# Designing a nanobody against an acyl carrier protein

The target is an acyl carrier protein from an unclassified Streptomyces.

Target sequence: MDSMRIDTDRATRRALIRDVAVAIFSAEPAAVEAATDFEKDLDVDSLLAVEFVVELESVLGVPLHVDQIPALMAGLDGAYDTVAETAGW

Starting nanobody, numbered sequentially along the chain: QVQLVQSGGGLVQAGGSLRLSCAASVRIDDLINMGWYRQAPGKQRELVADIFKSGRTKYADSGKGRFTISRDNAKNTVYLQMNRLKPEDTAVYYCHARLLGEETGEAWGQGTQVTVSS

In silico complex, binder last:
């Protein structure tokens, strides 16, 4: 189905997740891009992880749950895969 | 291009209060977060308070319990209420916003001086 080709693709949706991570974690965009474990690489604690989930849900409109935090913390690719599976992308 | 226009600020005695305002040229719904930073002479710019699209707020320890961030979505405006001001709060205060889905990502207000005298 042609949805104006504005349909969000992997790169665009991944960039939105990155922007939320940058804002919530107070991290540089390059550091967010490079991280493979947000908790370890960016010193994200459990409070920040919950805040990330809440804000990501608000920005993307995808219902997320705190049980998904470990997968959402596995870098941008892990976060994207988790959101995509939940959203049916 | 997002513009942030600040108002408020000025000179106040220790123990007094000030309210800062910041109006955005776009709807607040188009922002990830909006908030306030401050910079005292010879110091790095530091976060004071943020309010996020979800409505969640964050505060730096230095103003926690004394400062309150709030927003009025109808006016595209964010407020910082500063109570029980101390000389250490003297700084230039900058409004900041991070844009949702924009290429450049950030906007800053022009700055407003807050001076707290003993």
């Amino acid at each position: 189905m042609d949805s104006m080709r504005i349909d969000t693709d992997r790169a665009t949706r991944r960039a939105l997740i990155r922007d939320v991570a940058v804002a919530i974690f107070s991290a540089e965009p390059a550091a967010v891009e490079a991280a493979t474990d947000f908790e370890k690489d960016l010193d994200v604690d459990s409070l920040l992880a919950v805040e990330f989930v809440v804000e990501l849900e608000s920005v993307l409109g995808v219902p997320l749950h705190v049980d998904q935090i470990p997968a959402l913390m596995a870098g941008l690719d892990g976060a994207y895969d988790t959101v995509a599976e939940t959203a049916g992308w | 291009q997002v513009q942030l226009v600040q108002s408020g600020g000025g000179l106040v005695q220790a123990g007094g209060s000030l309210r800062l305002s910041c109006a955005a040229s776009v709807r607040i719904d188009d922002l990830i977060n909006m908030g306030w930073y401050r910079q005292a002479p010879g110091k790095q710019r530091e976060l004071v308070a943020d309010i996020f699209k979800s409505g969640r707020t964050k505060y730096a320890d230095s103003g926690k319990g004394r400062f309150t961030i709030s927003r009025d979505n109808a006016k595209n405006t964010v407020y910082l209420q500063m109570n029980r001001l101390k000389p250490e709060d003297t700084a230039v205060y900058y409004c900041h916003a991070r844009l949702l889905g924009e290429e450049t990502g950030e906007a800053w207000g022009q700055g407003t001086q807050v001076t707290v005298s003993s």

All structures and binding outcomes here are computed predictions, not measurements.

## Mutant 1: S54L

Problem: Might S54L, in CDR2, be expected to bind more poorly than the reference, our best design so far?

Solution: Yes, poorer binding is expected. The binder's S54 hydrogen-bonds to target E55 through both backbone and side chain, whereas the mutant has no reliable pose. Leucine probably suffers from lacking a hydroxyl beside this acidic residue.

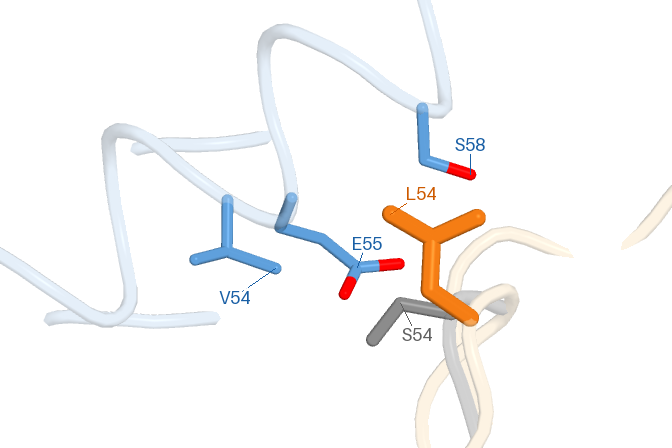
S54L overlaid on the reference pose near target V54, E55 and S58, with the old side chain gray, the new one orange and target residues blue. In every panel, a dashed line is a polar contact in that particular model; the text follows the consensus of the predictions, so the two can differ.

## Mutant 2: K58H

Problem: What is the verdict on K58H, in CDR2: tighter, looser or the same predicted binding?

Solution: Looser. The lysine only brushes target I24, S26, L48 and E51, yet histidine leaves the model unsure of the pose. Such light contacts explain little, though length and positive charge may matter.

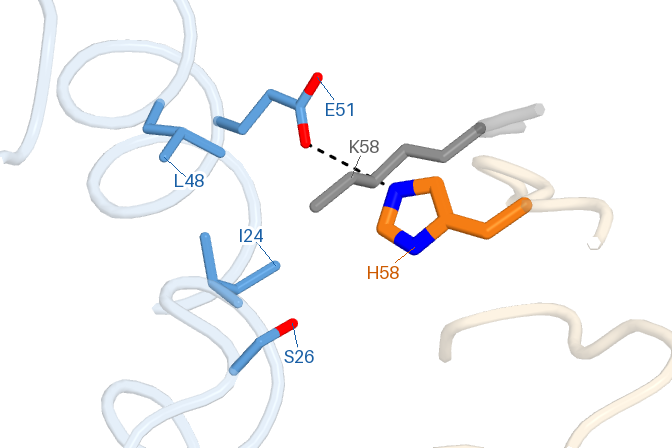
K58H beside target I24, S26, L48 and E51.

## Mutant 3: G101T/E102G

Problem: Is G101T/E102G, in CDR3, predicted to be a poorer binder than the reference?

Solution: No, a better one, and it becomes the reference. Binder position 101, previously grazing target L16, now also reaches T12. Position 102 goes from no lasting contact to brushing target T12, A15 and L16, and the binder's I32 gains packing against target V20. Removing a glutamate may suit this acidic protein, but neither change is tested alone.

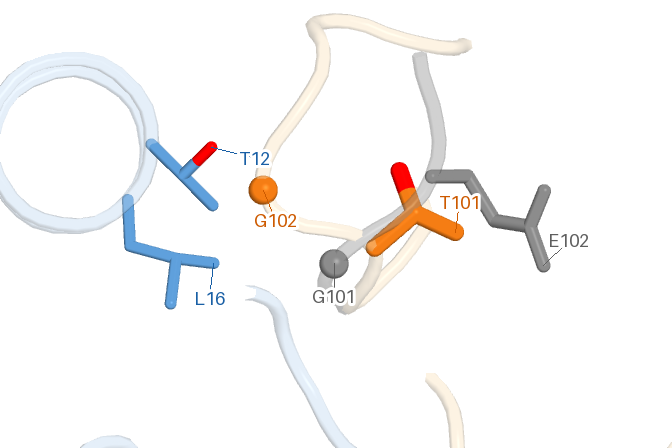
G101T/E102G near target T12 and L16, with the earlier binder overlaid on the mutant's pose.

## Mutant 4: K58Y

Problem: Is K58Y likely to hurt the interaction?

Solution: Yes, it is predicted to hurt badly. In the current reference, the binder's K58 hydrogen-bonds to the backbone of target I24. With tyrosine, no dependable pose emerges. A rigid ring may be unable to present a donor where the flexible lysine does.

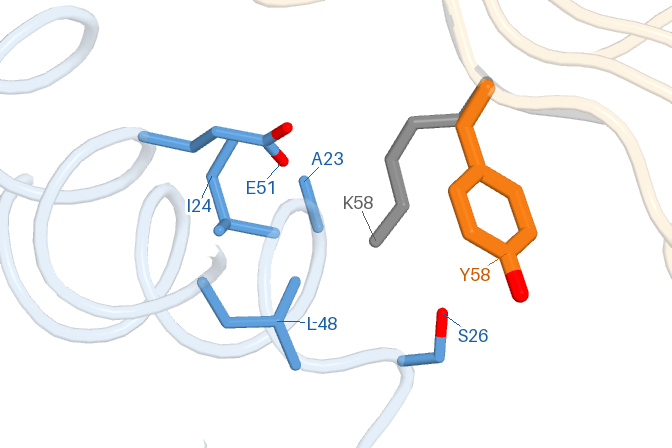
K58Y overlaid on the reference pose near target A23, I24 and S26.

## Mutant 5: K58R

Problem: We need predicted binding at least as good as the reference's. Does K58R clear that bar?

Solution: Yes, it surpasses it, and we keep it. The contacts do not show why: lysine's hydrogen bond to target I24 gives way to light contact with A23, I24 and S26, and the binder's I32 stops packing against target V20. Arginine does preserve the long, positive side chain that histidine and tyrosine lack.

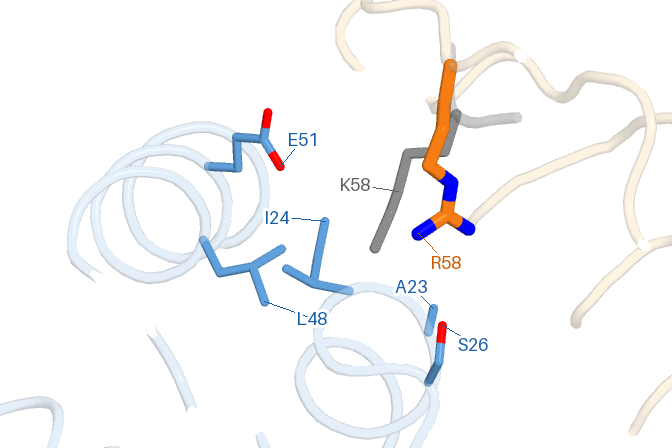
K58R beside target A23, I24 and S26.

## Mutant 6: K53R/L99P

Problem: Is the predicted effect of K53R/L99P on affinity positive, negative or null?

Solution: Positive, so both changes carry forward. In CDR2, K53 rests against target V59, while R53 hydrogen-bonds to the backbone and side chain of target S58. In CDR3, P99 gives up leucine's faint contact with target D19. The binder also loses R98's packing against target A23 and T104's hydrogen bond to target D19. Arginine's multiple donors may outweigh these losses, but proline's share is unknown.

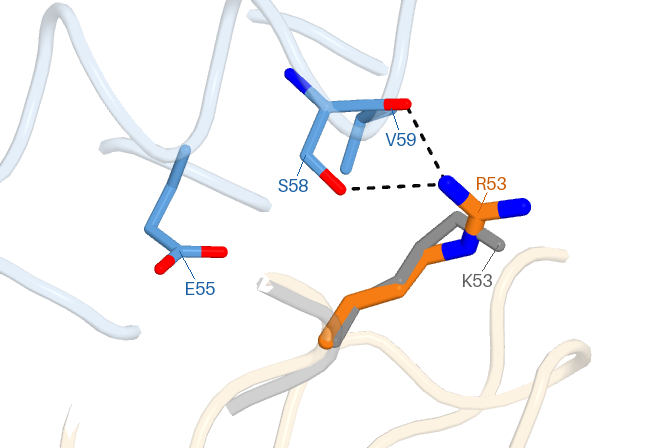
K53R beside target E55, S58 and V59.

## Mutant 7: F52L/E103Q

Problem: Might F52L/E103Q be expected to bind more poorly?

Solution: Yes, weaker binding is expected. In CDR2, F52 lies against target A23, I24 and E55, bridging two helical stretches, and leucine keeps only I24 and E55. In CDR3, Q103 loses glutamate's slight contact with target R18 and D19. Either change could be responsible.

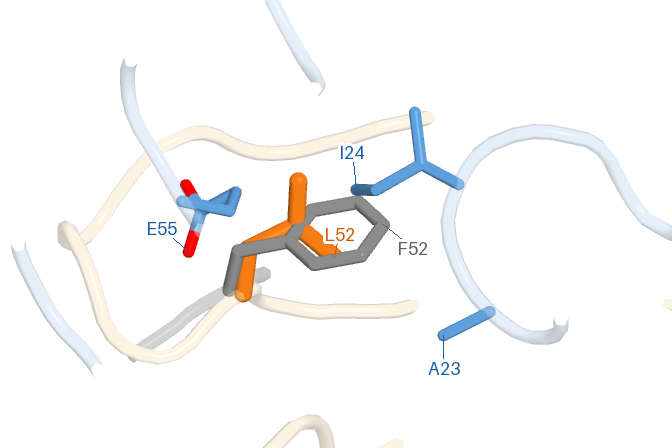
F52L beside target A23, I24 and E55.

## Mutant 8: R58T

Problem: Does R58T give tighter, looser or the same predicted binding?

Solution: Much looser. In this reference, the binder's R58 hydrogen-bonds to the backbone of target A23 and I24. Threonine makes no lasting contact, presumably because it is too short. The binder's R98 regains its packing against target A23, without rescuing the mutant.

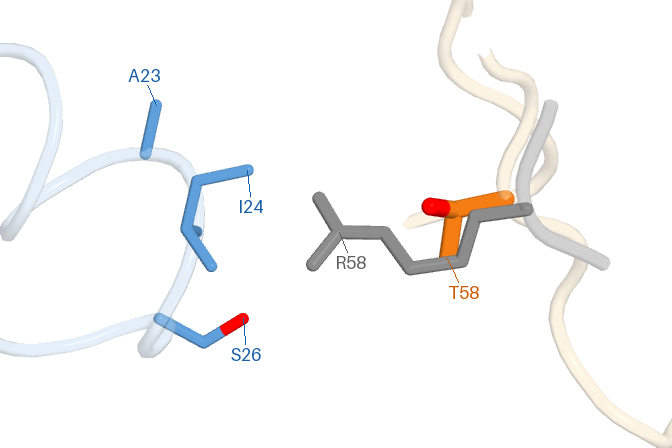
R58T beside target A23, I24 and S26.

## Mutant 9: I32R

Problem: Is I32R, in CDR1, predicted to be a poorer binder than the reference?

Solution: Yes, far poorer. The isoleucine sits against target D19 and V20, and the arginine mutant cannot be placed with confidence. A nearby aspartate might seem to invite a positive charge, but this spot appears to need compact, nonpolar packing.

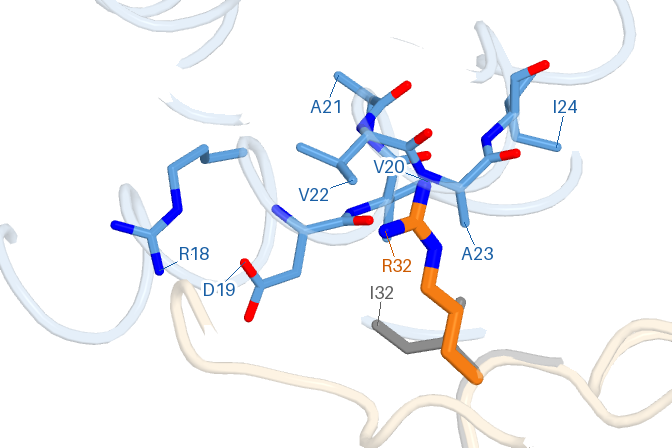
I32R overlaid on the reference pose near target D19, V20 and A23.

## Mutant 10: T104Y

Problem: Is T104Y, in CDR3, likely to hurt the interaction?

Solution: No, predicted binding stays about the same, and the reference stands. Threonine skims target R18, while tyrosine skims R18 and D19. The ring seems to find no surface to settle against.

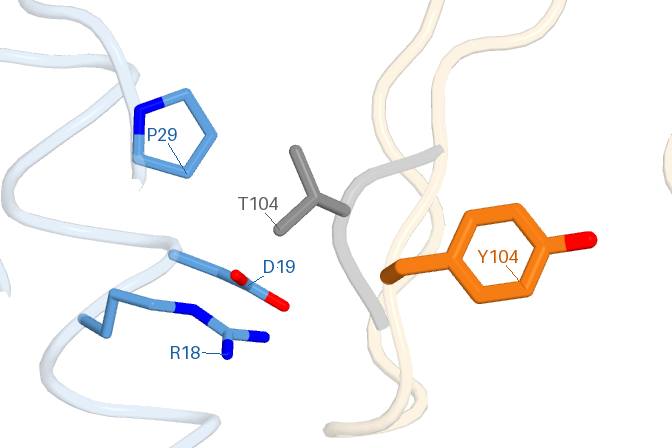
T104Y near target R18, D19 and P29.

## Mutant 11: L100I

Problem: Does L100I, in CDR3, at least match the reference in predicted binding?

Solution: Yes, it surpasses it and takes its place. Leucine packs against target V59, whereas isoleucine engages both L16 and V59. The binder's R53 also gains packing against target S58. Branching closer to the backbone may fit these two nonpolar residues better.

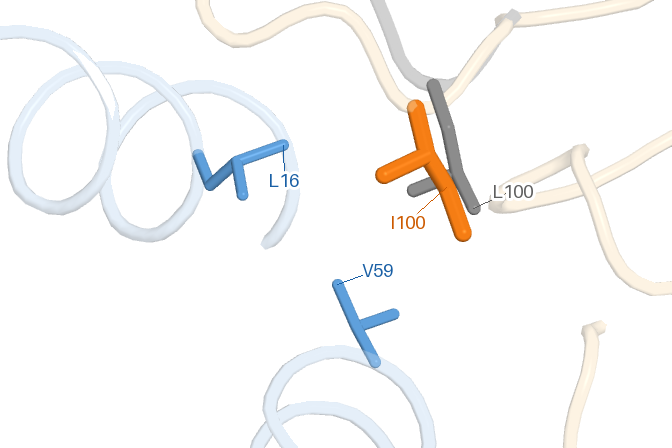
L100I beside target L16 and V59.

## Mutant 12: N33W/F52L

Problem: Is the predicted effect of N33W/F52L on affinity positive, negative or null?

Solution: Strongly negative. In the reference, CDR1's N33 grazes target A23, and the binder's F52 covers target A23, I24 and E55. The mutant has no trustworthy pose. Tryptophan may crowd the site while leucine underfills it, but we cannot separate the effects.

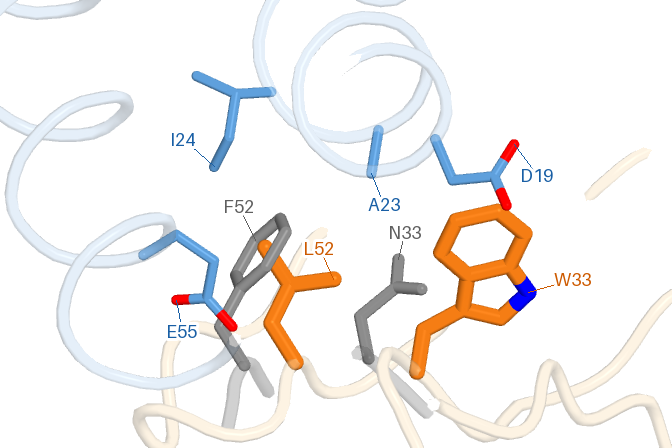
N33W/F52L near target D19, A23, I24 and E55.

## Mutant 13: R98G/I100M

Problem: Might R98G/I100M, in CDR3, be expected to bind more poorly?

Solution: Yes, far poorer binding is expected. Here R98 leans on target D19 and I100 on target L16 and V59, and neither replacement holds a contact. The binder also loses R53's packing against target S58 and V59, and T104's hydrogen bond to target R18. Two more flexible residues may together loosen the loop.

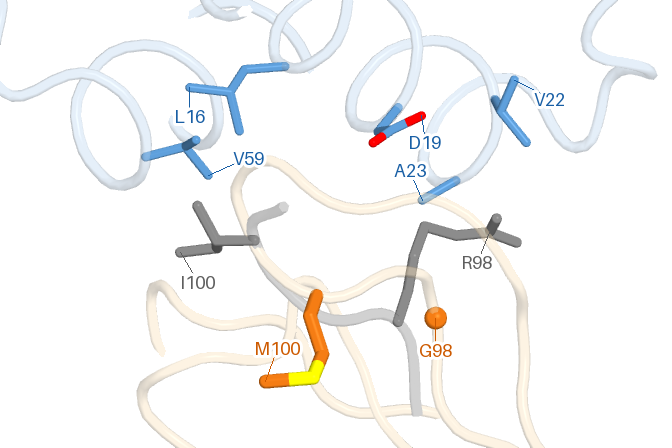
R98G/I100M near target L16, D19, A23 and V59.

## Mutant 14: T104G

Problem: What is the verdict on T104G: tighter, looser or the same predicted binding?

Solution: Tighter, making this the new reference. Threonine's hydrogen bond to target R18 and packing against P29 are replaced by a backbone hydrogen bond from glycine to target D19. The binder's G102 adds backbone bonds to target R18 and D19, and its R98 packs against target A23. Since tyrosine makes little difference here, the gain probably comes from glycine's freedom to bring the loop's backbone against the helix.

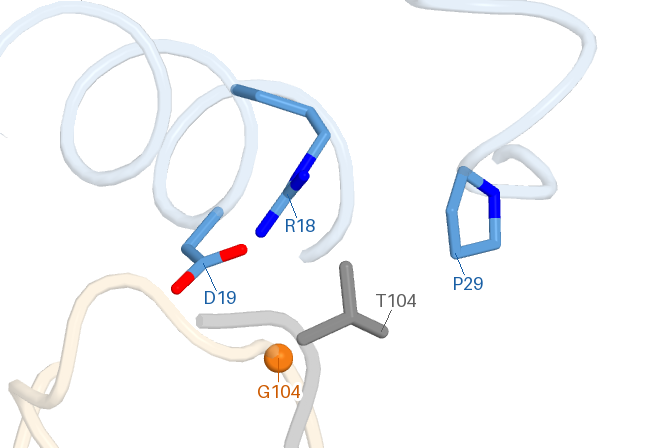
T104G near target R18, D19 and P29.

## Mutant 15: F52I

Problem: Is F52I predicted to be a poorer binder than the reference?

Solution: Yes, far poorer. Like leucine, isoleucine keeps target I24 and E55 but loses A23. The binder's R53 and R56 also stop packing against target S58 and V54, respectively. This single change suggests that the broad ring spans the site and helps seat the rest of CDR2.

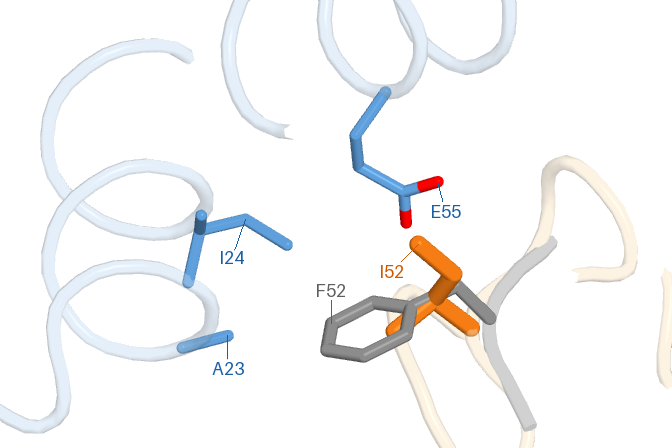
F52I beside target A23, I24 and E55.

## Mutant 16: D30E

Problem: Is D30E, in CDR1, likely to hurt the interaction?

Solution: No, predicted binding is about the same, so we keep the reference. Neither side chain has a lasting contact with the target, and the charge is unchanged.

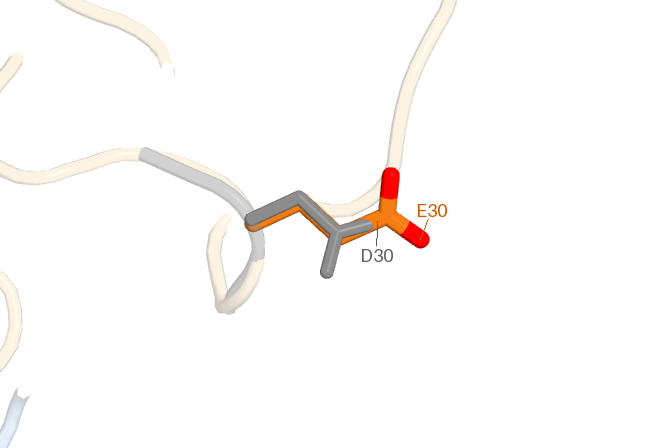
D30E, with no target residue near enough to draw.

## Mutant 17: N33L/R56K

Problem: Does N33L/R56K bind at least as well as the reference in the prediction?

Solution: No, it falls short. Binder position 33 goes from grazing target A23 to packing against it. In CDR2, K56 keeps arginine's salt bridge to target E51 but packs against E51 instead of V54. Losing V54 may be the cost, although leucine could also be at fault.

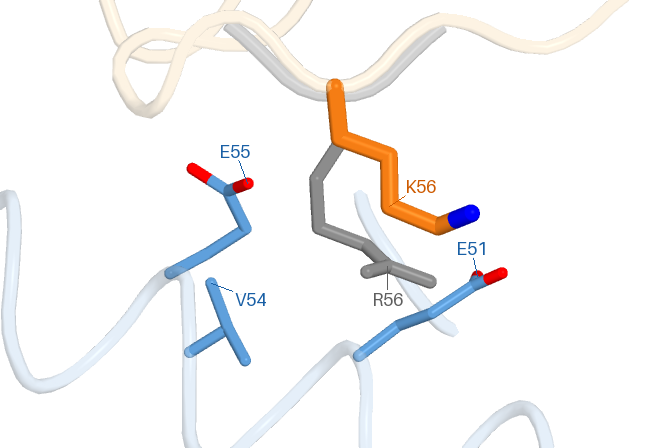
R56K beside target E51, V54 and E55.

## What this target wants

The best design is mutant 14, carrying K53R/K58R/L99P/L100I/G101T/E102G/T104G. It is predicted to bind far better than the starting nanobody, with a confidently modelled interface.

Final sequence: QVQLVQSGGGLVQAGGSLRLSCAASVRIDDLINMGWYRQAPGKQRELVADIFRSGRTRYADSGKGRFTISRDNAKNTVYLQMNRLKPEDTAVYYCHARPITGEGGEAWGQGTQVTVSS

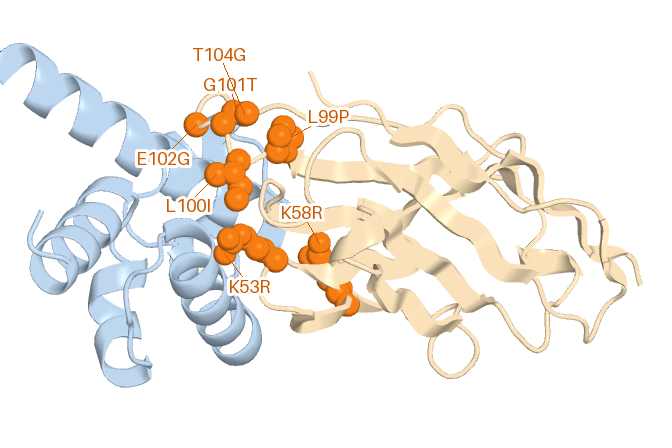
The final complex, with the target pale blue, the binder pale orange and side chains that differ from the start as orange spheres.

The predictions favor a nonpolar center: the binder's aromatic F52 across target A23, I24 and E55, its compact I32 against target D19 and V20, and its branched I100 against target V59.

Around that center, they favor hydrogen-bond donors in CDR2. The binder's small S54 bonds to target E55, while its long arginines reach farther: R53 to target S58, R56 to target E51 and V54, and R58 to the backbone of target A23 and I24. In CDR3, they favor keeping R98 against target A23, with glycines at 102 and 104 whose backbones bond to the target helix at R18 and D19.

In the binder, the predictions disfavor smaller aliphatic residues at 52, arginine at 32, leucine at 54, and short or ring-bearing residues at 58. Tyrosine at 104 and glutamate at 30 offer no predicted gain.